Designing a minibinder against ribosomal protein eL18

A surface that mixes charged side chains, small nonpolar patches and exposed backbone poses a chemical problem: a binder must displace water from all three and offer something suitable in return. The target here is large ribosomal subunit protein eL18 from Sulfolobus acidocaldarius, and the binder has 84 residues. All structures and binding outcomes below are computed, not measured.

Target sequence: MSRGSTNIMLRKLITSLKKQDKAIWVRVAEELEAPRRKRAYINIYKINRYSKANDIIVVPGKVLGVGNLDHPVTVVALSFSKPAKEKILRSGGKVMSLYKAIQELNDFKGKTVRLMKQ

Starting binder: MSEEEEDLSYEEAVRVAEELRRRLRERHGELPPEHENTLEEVLEELRRLGARPEDIKVRRLSAKVFYVRARVDGDPLYFFPNNQ

Predicted complex (target, then binder):
């Protein structure tokens, strides 16, 4: 019996991001090509330290829940730990997967989008 | 065939950012308060966060399109400003 690909959706996401005119999405695709053990991540306390209220933060990997967040931010990432998601929402912010973001890129028009990783 | 981008020194980027802000003022008079995350604002924020000029790299992708790389306390940060 054949096995399905475990990362077919990730591969499709990378391909779609590379086709974008905006350099940030191409760069996100490049970061997502990293081997799993080198894949990007960031903890909440770094997001808190380097962002301001209502910033849009893109993480080309997973957001982890260490630390506290004291202002609202919109965070776009491949995935979120449960504590990270809860802390972002509790602070008045928004979470979005990169899979959804690629479908709604017009929502980012006219805004500075920050790519972050640790 | 890809188009080649050009890197700007920090000082060149500041001058370009000032020119883009000046053009916004010519179109709108006083700048609206909601004009955020322009190249000028990104550069100012990076300095506020403690980035040294030599640790800020600006690449011009087109007349109004830039991407900004910086390192603050060893953390890489990336910004894509909006200069409508």
């Amino acid at each position: 019996m054949s096995r399905g690909s475990t990362n077919i959706m990730l591969r499709k996401l990378i391909t779609s991001l590379k086709k974008q005119d905006k350099a940030i999405w191409v760069r996100v695709a490049e970061e997502l090509e990293a081997p799993r053990r080198k894949r990007a991540y960031i903890n909440i306390y770094k997001i808190n330290r380097y962002s301001k209220a209502n910033d849009i933060i893109v993480v080309p990997g997973k957001v982890l829940g260490v630390g506290n967040l004291d202002h609202p931010v919109t965070v776009v990432a491949l995935s979120f730990s449960k504590p990270a998601k809860e802390k972002i929402l509790r602070s008045g912010g928004k979470v979005m997967s990169l899979y959804k973001a690629i479908q709604e890129l017009n929502d980012f028009k006219g805004k500075t989008v920050r790519l972050m990783k640790q | 065939m890809s188009e080649e981008e050009e890197d700007l020194s920090y000082e060149e980027a500041v001058r370009v950012a000032e020119e883009l802000r000046r053009r916004l003022r010519e179109r709108h008079g006083e700048l609206p308060p909601e004009h955020e995350n322009t190249l000028e604002e990104v550069l100012e924020e990076l300095r506020r966060l403690g980035a040294r000029p030599e640790d800020i790299k600006v690449r011009r992708l087109s007349a109004k399109v830039f991407y900004v790389r910086a390192r603050v306390d060893g953390d890489p940060l990336y910004f894509f400003p909006n200069n409508q």

In the starting model, the binder's third strand pairs with the target strand around L115, while neighbouring binder side chains gather around target Y50. Every substitution is in the binder, and each round is compared with the working design, the best one so far.

1. How is D73Q expected to bind relative to the starting design? Prediction: comparably. Binder loop residue D73 forms a salt bridge with target R49, which the neutral glutamine only grazes. The binder shifts, losing some contacts and gaining others, including a backbone hydrogen bond from its P76 to target K46. These changes may offset one another, and D73 stays.

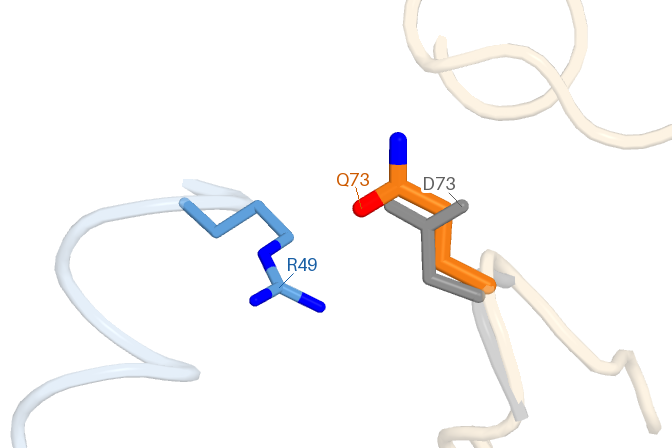
D73Q beside target R49, with the old binder overlaid on the new pose, the old side chain gray, the new one orange and the target's residues blue. The close-ups each come from a single predicted structure, whose polar contacts are dashed; some don't hold up in repeat predictions, and the text doesn't count them.

2. Is binding diminished by D75E? Prediction: yes, diminished. In the third strand, D75 lies against target K46 and Y50, forming a salt bridge with the first and a hydrogen bond with the second. The variant cannot be placed reliably. Glutamate keeps the charge, so its extra length is the likely difficulty, and D75 stays.

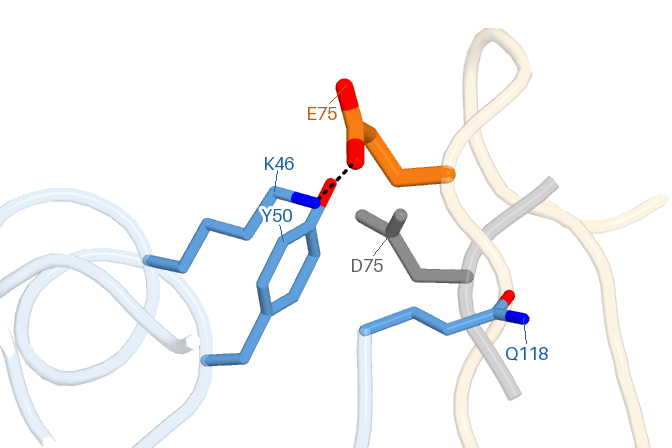
D75E with target K46, Y50 and Q118.

3. Does V72Y+F80L reduce affinity? Prediction: yes, it reduces it. Second-strand V72 rests against target Y50 and makes a backbone hydrogen bond to it, while loop residue F80 covers target A23 and I24. The new arrangement is uncertain, and neither substitution can be blamed alone. Both are dropped.

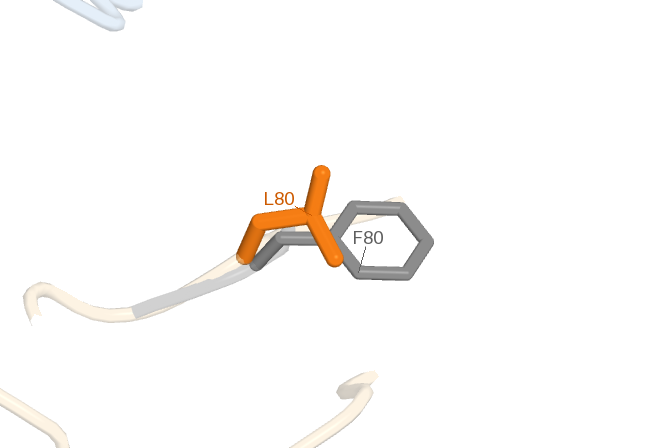
F80L, with the old binder overlaid on the new pose and no target residue near enough to draw.

4. Does Y78L push affinity up or down? Prediction: probably down. Third-strand Y78 pairs its backbone with target L115 and also leans against that residue. A branched leucine may fit here less well, but there is no dependable pose to confirm this. The working design is unchanged.

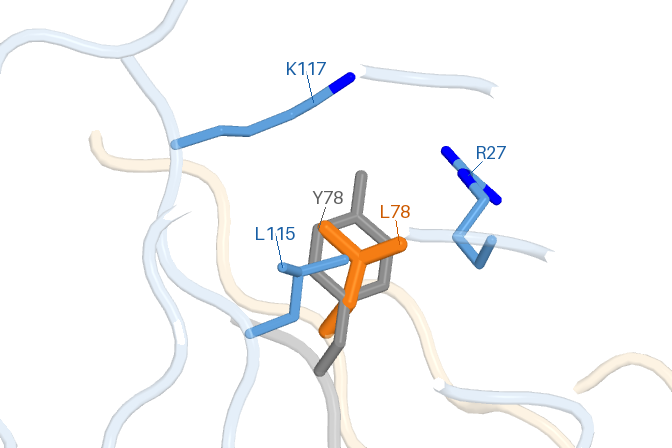
Y78L with target R27, L115 and K117.

5. Is binding with N82T stronger or weaker? Prediction: weaker. N82, in the binder's terminal loop, only brushes target G110 and K111, and the threonine variant has no well-defined placement. These contacts do not explain the loss. N82 stays.

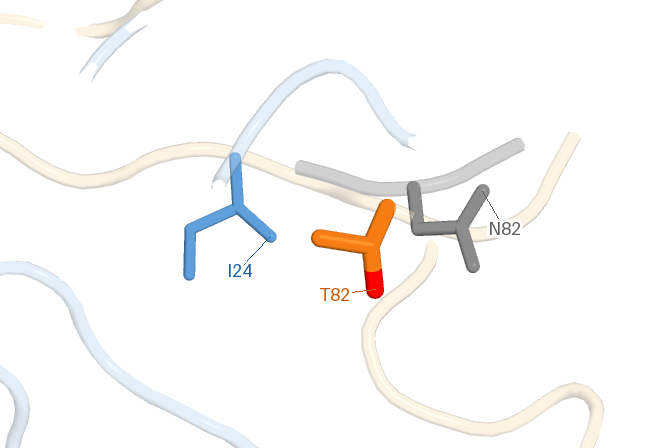
N82T near target I24, with the old binder overlaid on the new pose.

6. How does E45Y+Y78Q compare with the working design? Prediction: binding is likely comparable. The pair removes the second-helix acid that bridges to target K52 and replaces the ring beside target L115 with an amide. Without a trustworthy pose, two harmless changes cannot be told from two that cancel. Neither is kept.

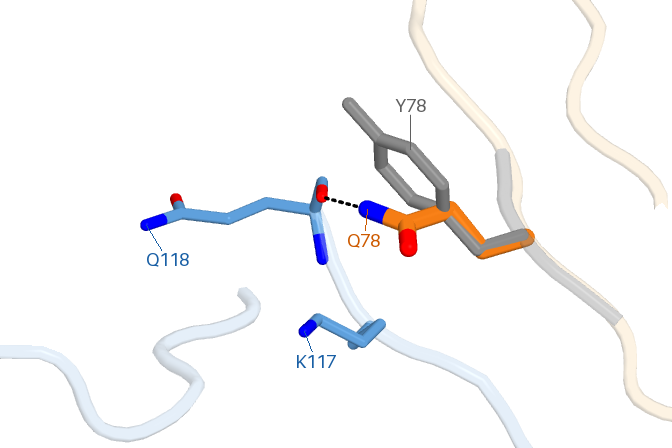
Y78Q with target K117 and Q118, the old binder overlaid on the new pose.

7. Does the F80L+Q84S variant show diminished binding? Prediction: yes. Leucine replaces the ring against target A23 and I24, while terminal Q84 has no lasting target contact to lose. The new pose is unresolved. F80L is a suspect because it also appears in round 3, but it is never tested alone. The pair is dropped.

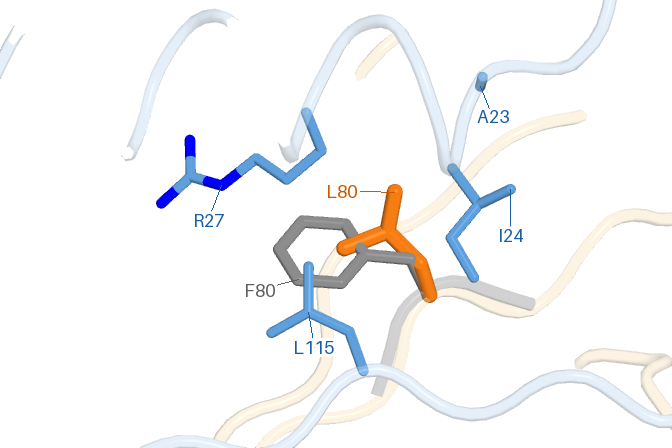
F80L with target A23, I24, R27 and L115, the old binder overlaid on the new pose.

8. Does Y78E reduce affinity? Prediction: no, it raises it greatly. Glutamate keeps the backbone pairing and contact with target L115 and adds salt bridges to target R27 and K117. These apparently outweigh repulsion from nearby target E31. Charge is the likely reason, since neither variant with a neutral replacement here shows a gain. Y78E enters the working design.

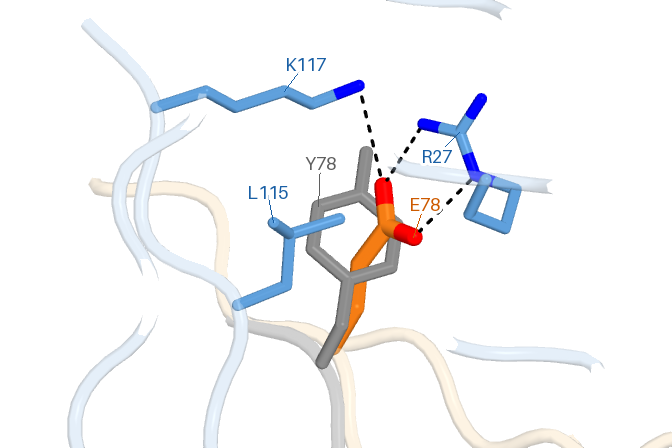
Y78E with target R27, L115 and K117.

9. Which way does N37G+P76T move affinity? Prediction: neither way, it seems. Loop residue N37 skims target K111, T112 and V113, whereas glycine makes a backbone hydrogen bond to T112. Third-strand P76 touches target K117 and Q118, whereas threonine pairs with the K117 backbone. Binder Y67 loses its hydrogen bond to target R27, perhaps offsetting these gains. The working design is unchanged.

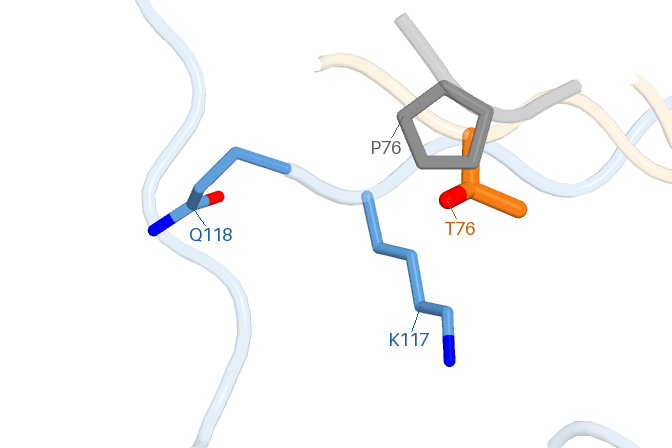
P76T with target K117 and Q118.

10. Is binding with F80A stronger or weaker? Prediction: stronger. Phenylalanine contacts target A23, I24, R27 and L115, while alanine reaches only I24. However, binder Y67 now settles against target A23 and I24, giving up its hydrogen bond to R27. A very small side chain may make room for this tyrosine in a way that leucine might not. F80A is carried forward.

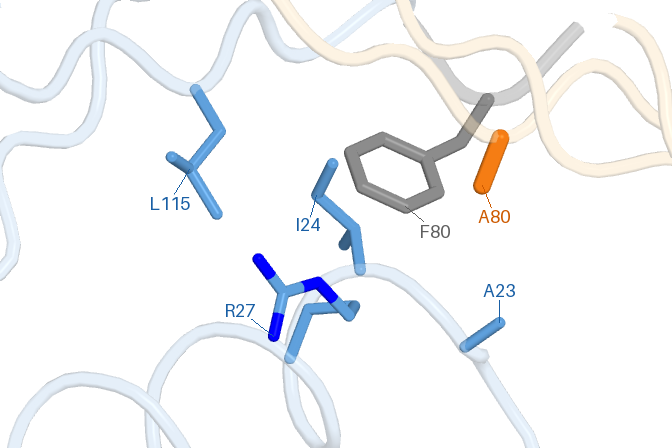
F80A with target A23, I24, R27 and L115.

11. What is the expected effect of H35R on binding? Prediction: impaired. Neither residue holds a steady target contact from this loop position, and the contacts gained elsewhere do not explain the loss. Added positive charge near a basic surface is one possible cause. H35 stays.

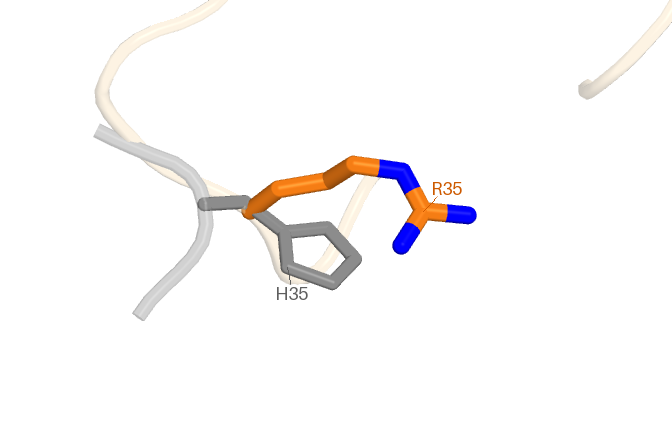
H35R, with no target residue near enough to draw.

12. Is binding diminished by P81I? Prediction: yes, greatly. The loop proline has no persistent target contact, and isoleucine just reaches target T112. Binder A80 gains backbone pairing with target V113, but binder N37 and E45 lose contact with target T112 and R114, respectively. Proline may help shape this loop when alanine precedes it. P81 stays.

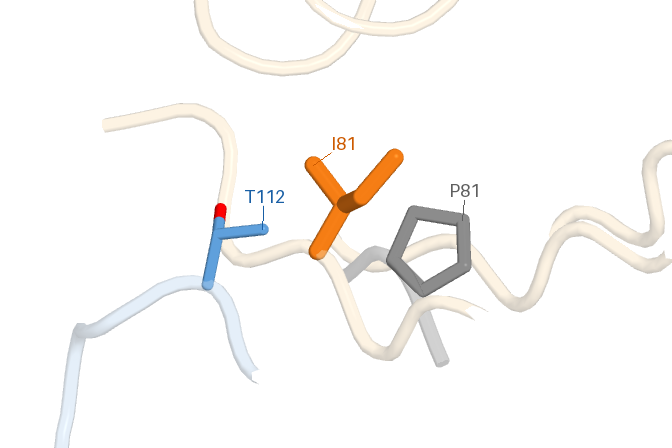
P81I with target T112.

13. Does A80F+P81I reduce affinity? Prediction: no, it leaves it about as it is. In a shifted pose, F80 extends alanine's contact with target I24 to A23 and R27 and pairs with the V113 backbone, while I81 rests on target T112. Comparison with round 12 suggests that phenylalanine compensates for isoleucine, so the preferred size at binder position 80 depends on its neighbour. The pair is not adopted.

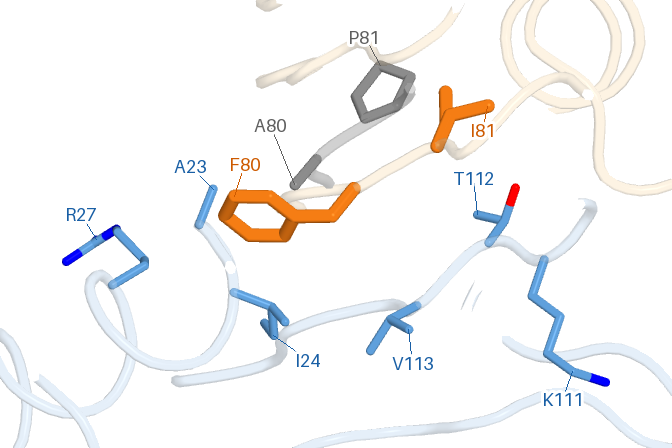
A80F+P81I with target A23, I24, R27, K111, T112 and V113.

14. With A80 in place, does N37G+P76T push affinity up or down? Prediction: up. Glycine trades asparagine's contacts with target K111 and T112 for a backbone hydrogen bond to T112. Threonine, which has the backbone NH that proline lacks, again pairs with target K117. Binder E36 gains a salt bridge to target K22 and contact with G110, although binder E78 loses its bridge to K117. The contrast with round 9 suggests that the benefit depends on F80A. Both substitutions are kept, and their contributions cannot be separated.

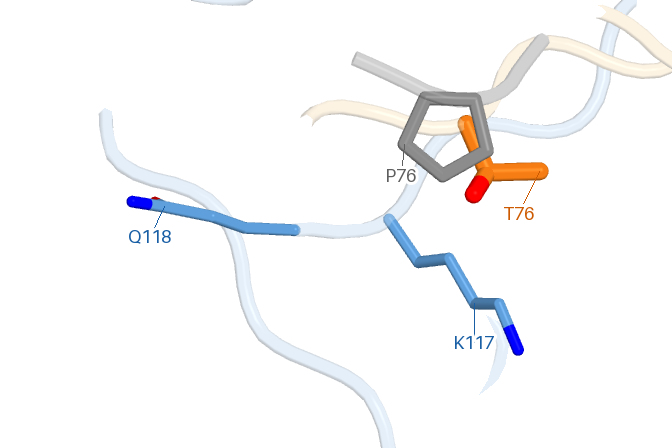
P76T with target K117 and Q118.

15. Is binding with E45D stronger or weaker? Prediction: neither, about equal. Second-helix E45 bridges to target R114 but sits near the like-charged target D55. The shorter aspartate bridges to both target K52 and R114, while binder R69 comes close to target K117, a repulsion that may cancel the gain. E45 stays.

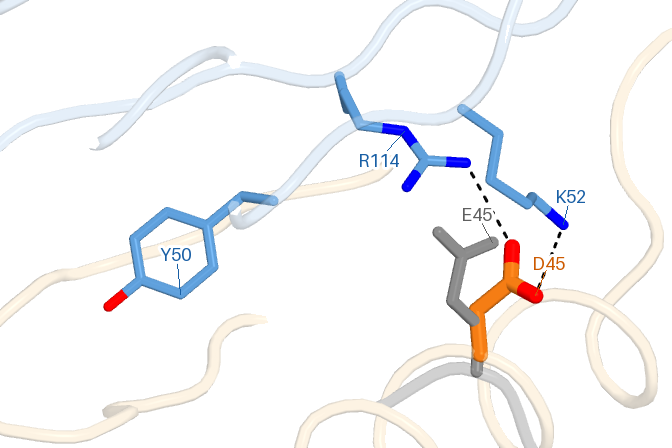
E45D with target Y50, K52 and R114.

16. How is T76E expected to bind relative to the working design? Prediction: far worse. Glutamate retains threonine's backbone pairing and contact with target K117 and adds a salt bridge to it, as does binder E78. Yet binder E36 and G37 lose their hold on target K22, G110 and T112. The local attraction seems to come at the expense of that loop, and T76 stays.

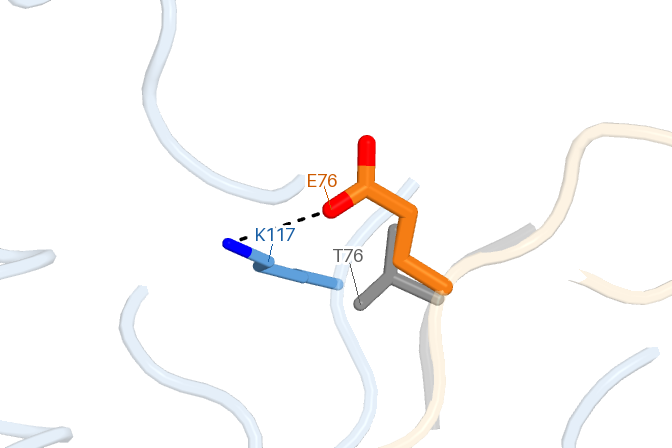
T76E with target K117.

17. Is binding diminished in the E34D variant? Prediction: yes, diminished. Loop residue E34 lies along target K111, whereas aspartate makes only glancing contact with target G110. With the charge unchanged, lost reach is the likely cause. E34 stays.

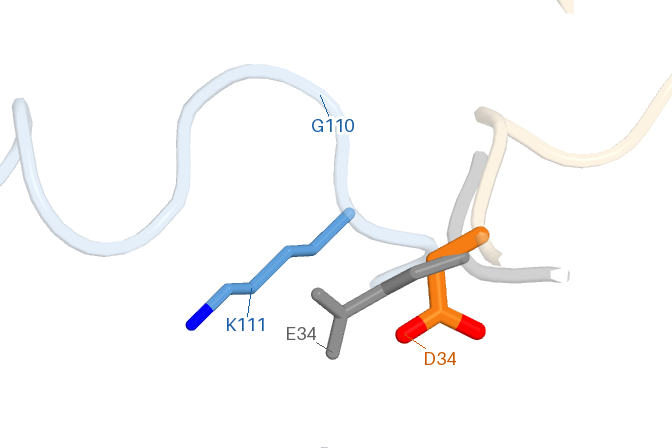
E34D with target G110 and K111.

18. Does D73E reduce affinity? Prediction: yes, it reduces it. Glutamate preserves the salt bridge to target R49 but loses aspartate's close packing there, and binder L49 comes away from target Y50. Since the equally long glutamine is tolerated in round 1, length alone is an unlikely explanation. Holding the bridge with a longer side chain may disturb the surrounding fit. D73 stays.

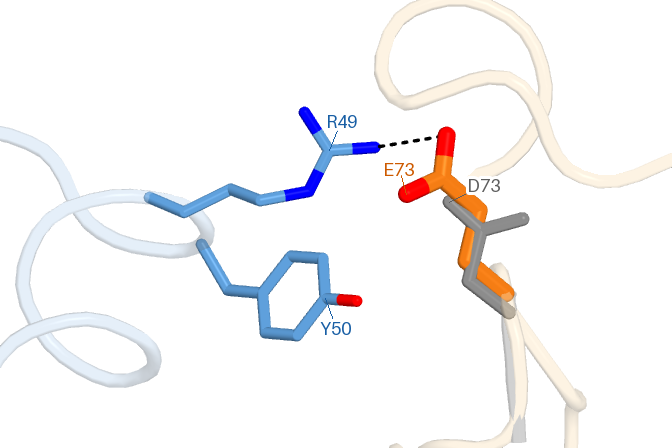
D73E with target R49 and Y50.

The best design overall carries N37G+P76T+Y78E+F80A. It is predicted to bind far better than the start, with a confidently modelled interface.

Final binder: MSEEEEDLSYEEAVRVAEELRRRLRERHGELPPEHEGTLEEVLEELRRLGARPEDIKVRRLSAKVFYVRARVDGDTLEFAPNNQ

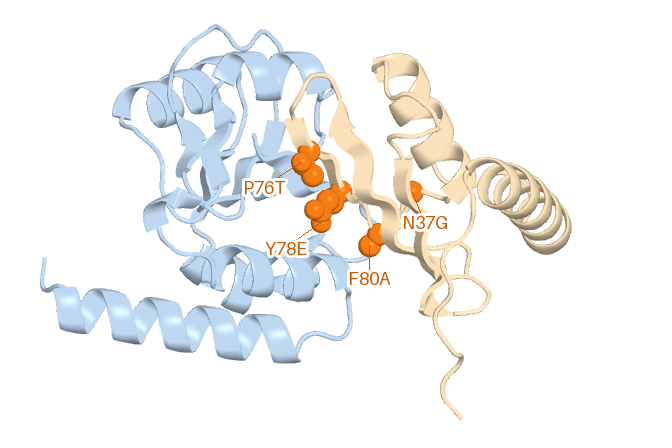
The whole final complex, with the target pale blue, the binder pale orange and the side chains that differ from the start as orange spheres.

The predictions favor a binder that pairs its third strand with target L115 and K117 and places acids of suitable length against particular basic residues. The clearest gain comes from glutamate at binder position 78, facing target R27. Short aspartates suit binder positions 73 and 75, opposite target R49 and K46, while the longer glutamate suits position 34, beside target K111. Binder position 45 accepts either acid.

Nonpolar contact in the model comes from binder L49, V72 and L77 around target Y50, binder F79 against target R114, and binder Y67 over target A23 and I24. The predictions favor alanine at binder position 80 followed by proline. In that setting they also favor G37 together with T76, with binder E36 reaching target K22.

They disfavor lengthening the binder's acids at 73 or 75, shortening the one at 34, arginine at 35, isoleucine at 81 after alanine, and glutamate at 76. Even on this basic surface, an extra salt bridge has to be weighed against the contacts lost elsewhere.